# Interface mutations in a minibinder against a bacterial HD domain-containing protein

## The starting design

The starting design is a 65-residue helical minibinder that rests its third helix, and the loop before it, against a bacterial HD domain-containing protein.

Target sequence: MNTEALIEKYFPDLAGRAIVLEHSRLVAAKALRIAATLGNGVDLKFIREAAMLHDIGICRTAAPGIGCHGSDHYLCHGIHGRAILEAEGLPRHALVCERHIGVGLTAEDIRDGELPLPHRTMAPTCIEEEIISFADLFYSKTPETLSVEKSAAVVRAGLARFGSGKTAIFDRWLGLFGNPSPGAP

Starting binder sequence: MSEAERERYIAAYRKIQKPGATEEDLEIAREALESGLDPMDVPDIDPDDAILTVIFVRRLFRARR

This is the structural model for those sequences.
Amino acid sequence: MNTEALIEKYFPDLAGRAIVLEHSRLVAAKALRIAATLGNGVDLKFIREAAMLHDIGICRTAAPGIGCHGSDHYLCHGIHGRAILEAEGLPRHALVCERHIGVGLTAEDIRDGELPLPHRTMAPTCIEEEIISFADLFYSKTPETLSVEKSAAVVRAGLARFGSGKTAIFDRWLGLFGNPSPGAP
Amino acid sequence: MSEAERERYIAAYRKIQKPGATEEDLEIAREALESGLDPMDVPDIDPDDAILTVIFVRRLFRARR
């Protein structure tokens, strides 16, 4: 399907739209570079589409630093993306939206952080979902660093604040997927 | 809250994005969360990092209490 047209449908604010499009393109490109190293057995069309759509729920949230002026807490962008894409007849892509934050949010993360989310685990469940979440960790949405890919060391250091469970997941993904550079064509 | 308090809270939120945050920085960030100042409202903090900051600070101080 035309993923960029779908994003444009839900992002009337041009500043937020531009940030989400550029971020999603970078994440999709990295996810596809990783998938190319894994050979047959991963669904490249799904990875491209789901990576492009993973942040669509931001349109419902308040994130003024990236030009988004919705009413709900930014953390809800995953469940909003799920709701949007289910309504569009894309249930598989919808689950990526819900499951993509960080290396995944457990029910315990939600409870302990008092997050405004349903008390259920929202983490990747298959290799395609893991590839997308892994790629997403390397890119920010702040305008000054939007196109700058983080190093694996920087990503890992950011996750370490949340405990060895999170860094263990990242280390496993790094071992499985590698870290192909965007500067290598 | 006052402008001085807001600036103090924003500074703490920025410091805890980086390695080397002090215990004082973490306590100020906890105060900021309790006051209702959301790290999402700090324009130079990436919103994904702001979410993780909320989880981190709440978990850290919950474990201490």

In the loop, binder D38 hydrogen-bonds to target H73, binder M40 lies against target A63 and Y74, and binder D46 engages the target backbone. Binder P47, D48 and I51 gather around target Y74 at the start of helix 3. Further along, binder L52, I55 and F56 cover a patch formed by target L115, R161 and F162, and binder R58, R59 and R62 face the acidic target stretch from D109 to E114. From helix 1, binder I16 makes a backbone hydrogen bond to target R161.

All structures and outcomes here are computed, and none comes from a binding experiment. Each variant is built on the running best and compared with it. Mutated positions belong to the binder, and target residues are marked as such.

## Helix 3 and the preceding loop

The first variant combines L to I at position 52 with F to W at position 56. Both original residues sit in helix 3 against target F162, and F56 also touches target R161. Predicted binding is about the same, so the starting design remains the running best. I52 still meets target F162, while W56 leaves that ring, stays against target R161 and hydrogen-bonds to its backbone. The gain and the loss may offset each other.

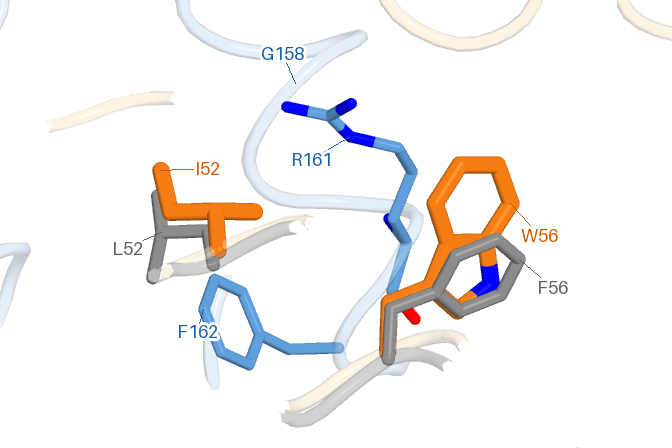
L to I at position 52 and F to W at position 56 beside target G158, R161 and F162, with old side chains gray, new ones orange and target residues blue. Here and below, any dashes link polar atoms that lie close in one sampled model; the discussion ignores those that don't recur across predictions.

D to L at position 46 comes with R to K at position 59. D46 lies against target S140 and hydrogen-bonds to the backbone of target K141 and T142, while R59 forms a salt bridge with target D109. This variant is predicted to bind far worse and cannot be placed reliably on the target. Lysine keeps the positive charge, whereas leucine cannot make side-chain hydrogen bonds, so position 46 is the likelier cause, although neither mutation is isolated.

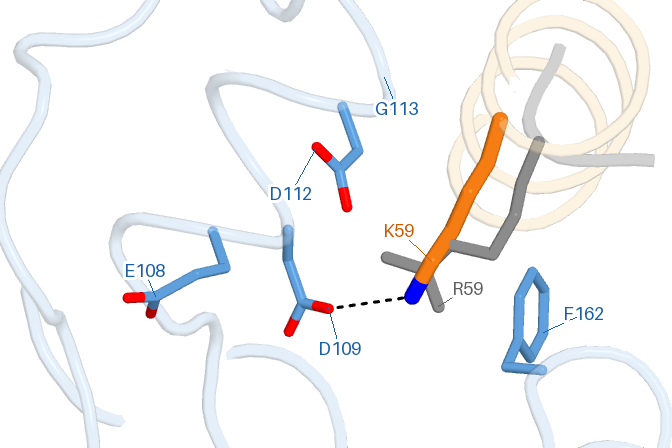
R to K at position 59, with target D109, D112 and their neighbors.

The next pair is P to G at position 19, in a loop with no lasting target contact, and R to E at position 59, which reverses the charge paired with target D109. The variant is predicted to bind far better and becomes the running best, carrying both mutations forward. G19 stays off the target, and E59 rests on target D112, close to the like charge of target D109. Elsewhere, P47 gains contact with target K141 and I55 with target L75. D48 stops packing against target Y74, and the hydrogen bonds from D46 to target T142 and from R62 to target D112 disappear. These contacts do not readily explain the gain, which could come from either mutation.

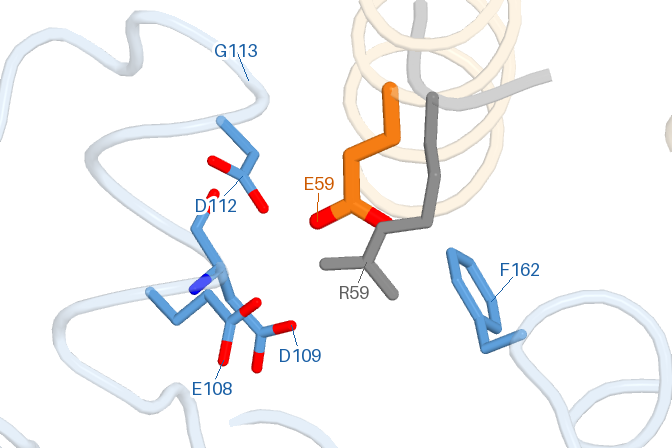
R to E at position 59, near target E108, D109 and D112.

D to Y at position 46 is paired with R to S at position 62. D46 touches target S140 and bonds to the backbone of target K141, while R62, late in helix 3, lies on target D112 and forms a salt bridge with target E114. Predicted binding is far worse, with no dependable bound arrangement. Tyrosine may be too bulky to replace aspartate, and serine cannot keep the salt bridge, so either could be responsible.

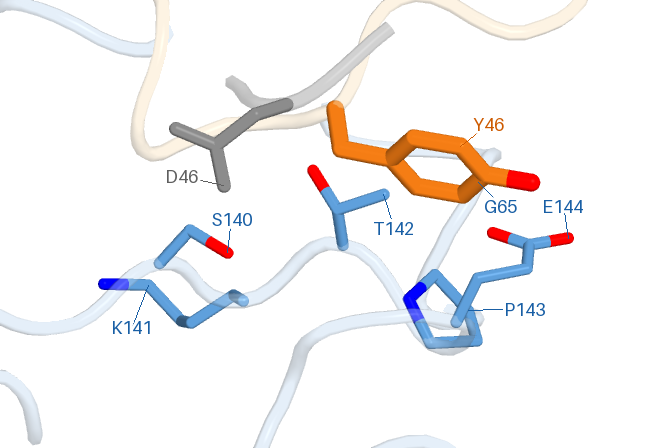
D to Y at position 46, alongside target S140, K141 and T142.

R to G at position 58 removes a helix 3 side chain that rests against target G113. The variant is predicted to bind about as well as the running best and is not adopted. G58 only grazes target D112 and G113, while D46 gains hydrogen bonds to target S140 and the backbone of target T142. The arginine appears to contribute little that cannot be made up elsewhere.

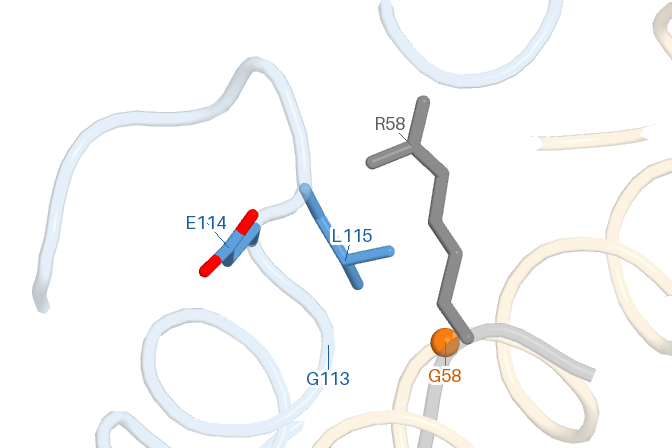
R to G at position 58, opposite target G113, E114 and L115.

## Around target Y74 and K141

I to V at position 45 accompanies D to Q at position 48. I45, in the loop, only brushes target T142, whereas D48 hydrogen-bonds to target Y74 and forms a salt bridge with target K141. The pair is predicted to bind far worse. V45 has no persistent contact, and Q48 merely skims target Y74 and G102. F56 loses its packing against target R161, although Q17 gains a backbone hydrogen bond to that residue and R62 a salt bridge with target D112. Loss of the aspartate's interactions is a plausible cause, but the valine may contribute.

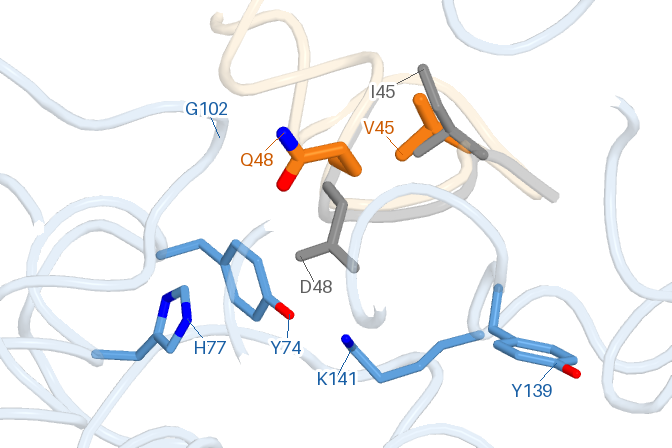
I to V at position 45 and D to Q at position 48, with target Y74, G102 and K141.

Another variant makes I to Y at position 45 and D to Q at position 49, early in helix 3. The old residues make only glancing contact, with target T142 and K150 respectively. Binding is predicted to be far worse, and no reliable complex emerges. Such light contacts do not explain the loss; a change in loop shape or the removal of negative charge near target K150 might.

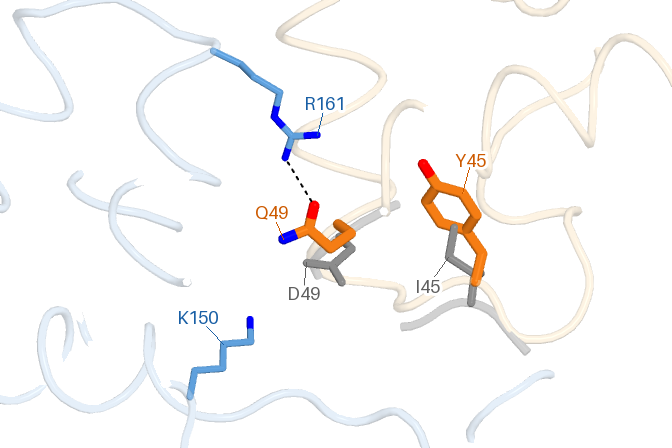
I to Y at position 45 and D to Q at position 49, with target K150 and R161.

D to N at position 48, made alone, swaps the carboxylate that engages target Y74 and K141 for a neutral amide of similar size. This design is predicted to bind far worse. N48 makes only faint contact with target Y74, Y139 and K141. A new backbone hydrogen bond from Q17 to target R161 and packing of I51 against target I101 do not compensate. Because shape hardly changes, the result suggests that this site depends on the charged group itself.

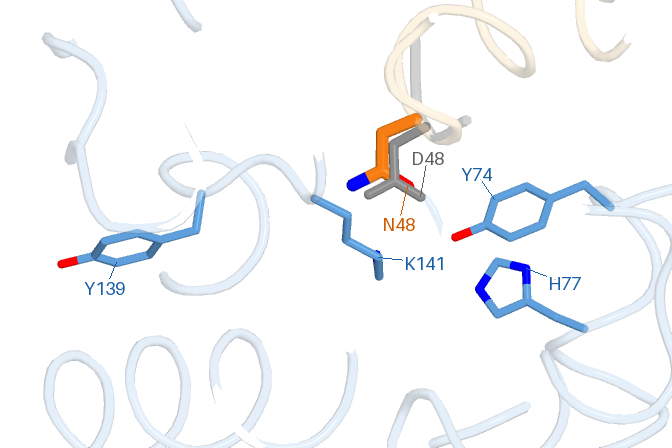
D to N at position 48, among target Y74, H77, Y139 and K141.

I to V at position 51 trims a carbon from a helix 3 side chain lying against target Y74 and L75. The variant is predicted to bind worse. V51 touches the same residues, so the smaller side chain probably fills this hydrophobic spot less completely.

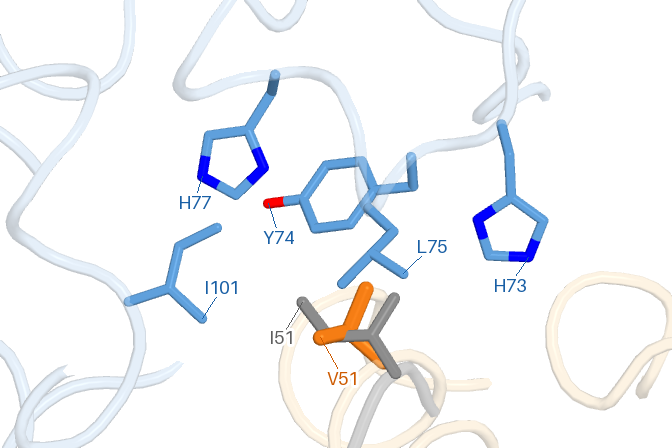
I to V at position 51, next to target Y74, L75 and I101.

P to K at position 47 replaces the proline at the start of helix 3, which nestles against target I66, Y74 and K141. The result is far worse predicted binding and an uncertain placement on the target. Proline may both shape the start of the helix and provide a compact nonpolar surface, whereas lysine is flexible and would bring positive charge near target K141.

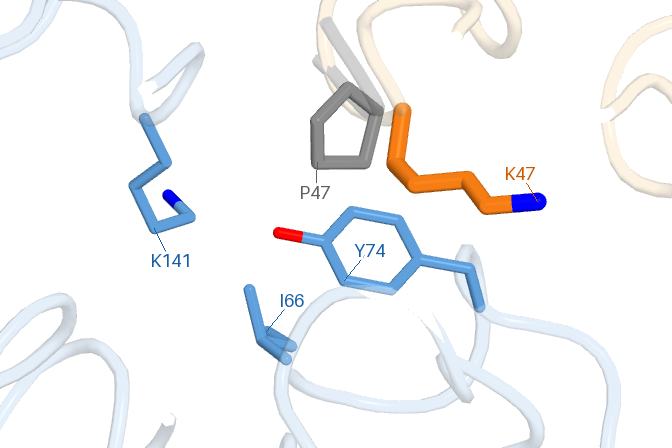
P to K at position 47, with target I66, Y74 and K141.

## The target F162 patch and outlying binder positions

L to M at position 52 changes a residue in contact with the ring of target F162. The variant is predicted to bind better, and it becomes the running best. M52 keeps the same partner. Its unbranched, flexible chain and polarizable sulfur may fit the aromatic ring more closely than leucine does.

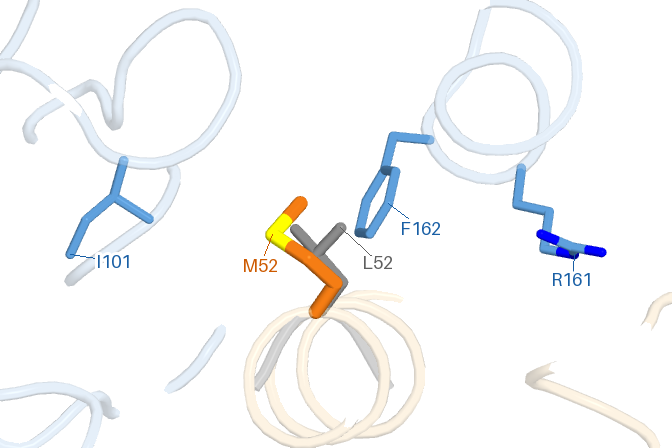
L to M at position 52, beside target I101, R161 and F162.

T to S at position 22, in a loop, is combined with E to S at position 24, in helix 2. Neither old residue holds a contact with the target. Predicted binding is essentially unchanged, and the running best stays. The serines also remain clear of the interface, which probably accounts for the tolerance.

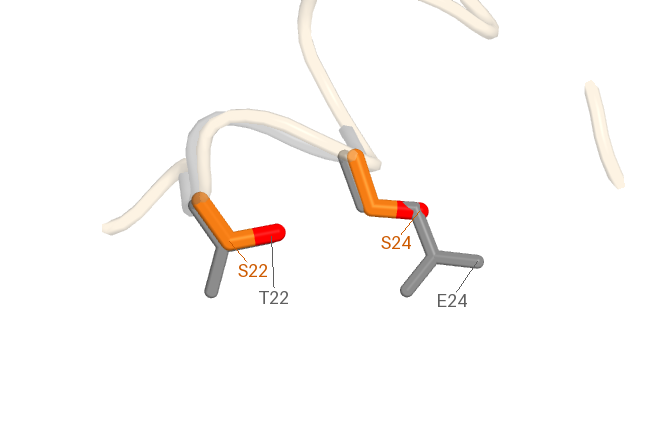
T to S at position 22 and E to S at position 24, with no target residue near enough to show.

D to E at position 44 is made together with M to E at position 52. D44, in the loop, lightly touches target T142, and M52 sits against target F162. This variant is predicted to bind far worse, and its bound position is unresolved. A charge against the aromatic patch is likely to be costly, although the effect of the longer side chain at position 44 cannot be separated out.

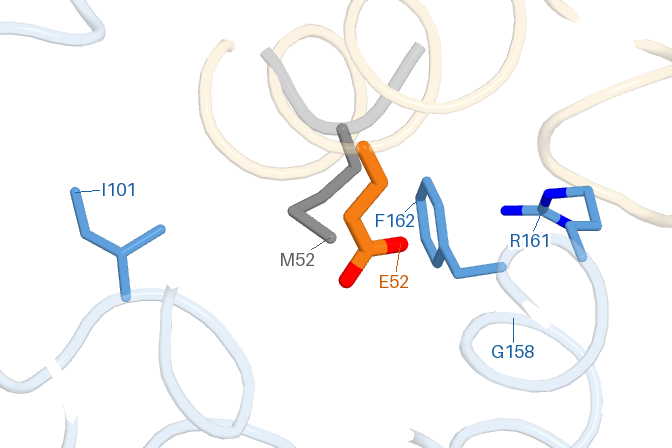
M to E at position 52, with target I101, G158, R161 and F162.

P to L at position 39 alters a loop residue that has no stable target contact but lies between the interface residues D38 and M40. Predicted binding falls sharply. L39 also stays off the target, yet D38 loses its hydrogen bond and packing with target H73, D46 no longer rests on target T142, and D44 comes near the like charge of target E144. The proline probably holds the loop in a shape that presents its neighbors to the target.

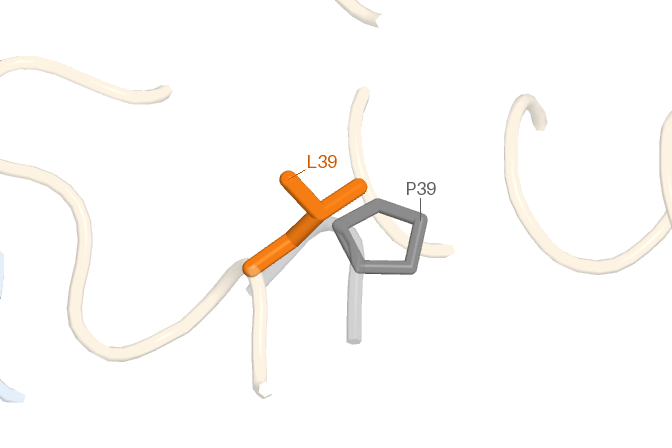
P to L at position 39, with no target residue within drawing range.

I to V at position 16 is coupled with M to A at position 52. I16 makes the backbone hydrogen bond from helix 1 to target R161, and M52 covers target F162. The combination is predicted to bind far worse. V16 keeps the bond and A52 still reaches target F162, but packing is lost between D38 and target H73 and between D46 and target T142. Alanine may leave the patch underfilled, though a role for the valine is not excluded.

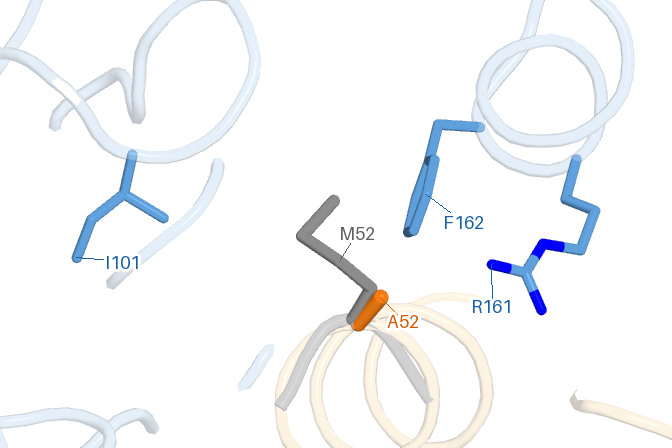
M to A at position 52, facing target I101, R161 and F162.

## The helix 3 face and helix 2

D to R at position 48 is joined by F to M at position 56. In the running best, D48 packs against and hydrogen-bonds to target Y74 and pairs with target K141, while F56 lies over target R161 and F162. The variant is predicted to bind far worse, with no trustworthy model of the complex. Repulsion between arginine and target K141 would fit the earlier results at position 48, and losing the aromatic ring at position 56 may add to the cost.

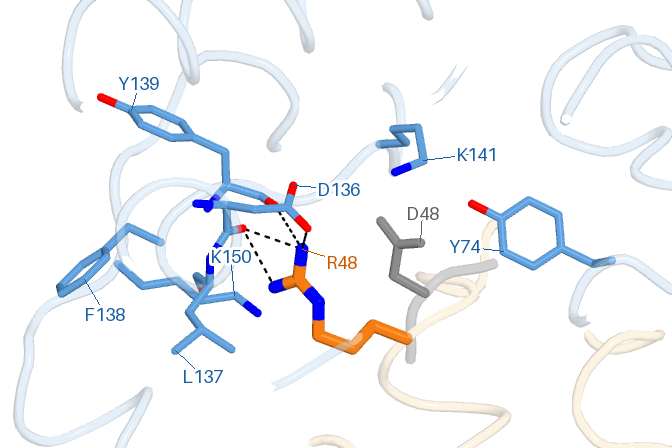
D to R at position 48, with target Y74, D136, Y139 and K141.

E to S at position 24 is then made alone, at a helix 2 site with no sustained target contact. Predicted binding shows no clear change, and the mutation is not kept. S24 likewise makes no lasting contact, suggesting that the charge here matters little to the interface.

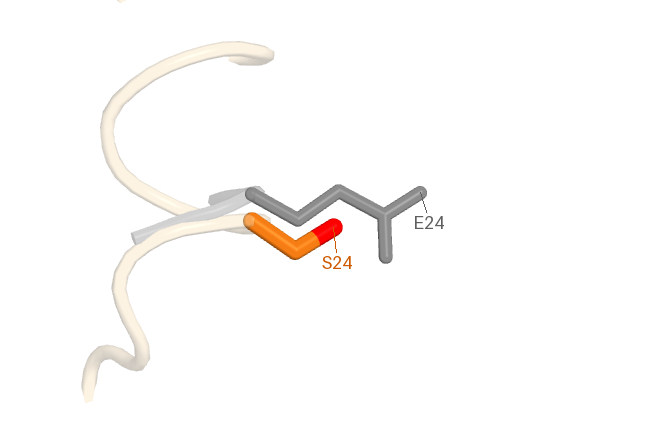
E to S at position 24, with no target residue close enough to appear.

D to E at position 48 and M to W at position 52 enlarge both the partner of target Y74 and K141 and the side chain on target F162. The design is predicted to bind far worse. E48 loses the aspartate's interactions and sits near the like charge of target D136, while W52 touches target G102 and F162. D38 stops packing against target H73, and D46 loses both its bond to the target K141 backbone and its packing against target T142. Glutamate may be too long for its site, or tryptophan may displace the binder.

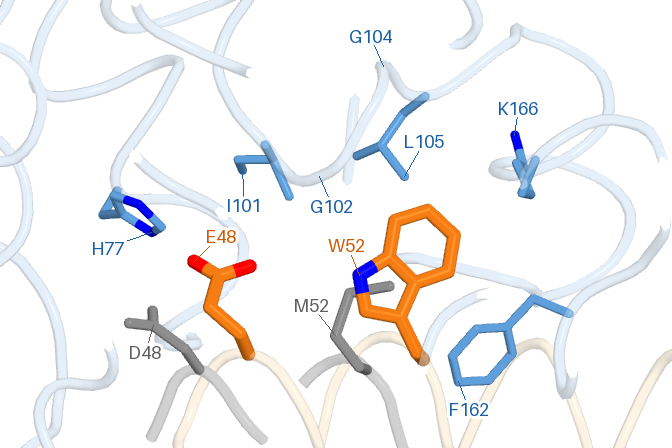
D to E at position 48 and M to W at position 52, with target I101, G102, L105 and F162.

## The final design and its interface

The best design overall carries P to G at position 19, L to M at position 52 and R to E at position 59. It is predicted to bind far better than the starting design, and its interface is modelled with confidence.

Final binder sequence: MSEAERERYIAAYRKIQKGGATEEDLEIAREALESGLDPMDVPDIDPDDAIMTVIFVRELFRARR

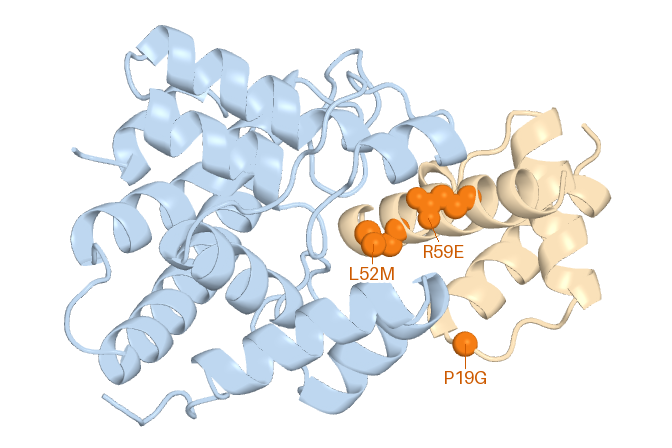
The whole final complex, with the target pale blue, the binder pale orange and the side chains that differ from the start as orange spheres.

The predictions favor a closely fitted start to helix 3. The clearest evidence is for aspartate at position 48, engaging target Y74 and K141, proline at 47, and isoleucine over valine at 51. Proline at 39 appears to support the adjoining loop, where D38, M40 and D46 meet the target. Aspartate also seems preferred at 46, although it is only ever replaced alongside another mutation.

At target F162, the predictions favor a medium-sized, flexible hydrophobic residue at position 52, with methionine ahead of leucine and with I55 and F56 completing the patch. Glycine at 19 and glutamate at 59 are favored as a pair, so the target's acidic stretch does not seem to need a positive partner at 59, though binder R62 and R65 form salt bridges with target E114 in the final model. Positions 22, 24 and 58 tolerate the smaller residues tried.

The changes to avoid, according to the predictions, are neutralizing position 48, shortening position 51 and replacing the prolines at 39 and 47. Paired mutations also argue, less directly, against a longer or positive side chain at 48, a bulky uncharged one at 46, a tiny, charged or very large one at 52, and tyrosine at 45 together with glutamine at 49.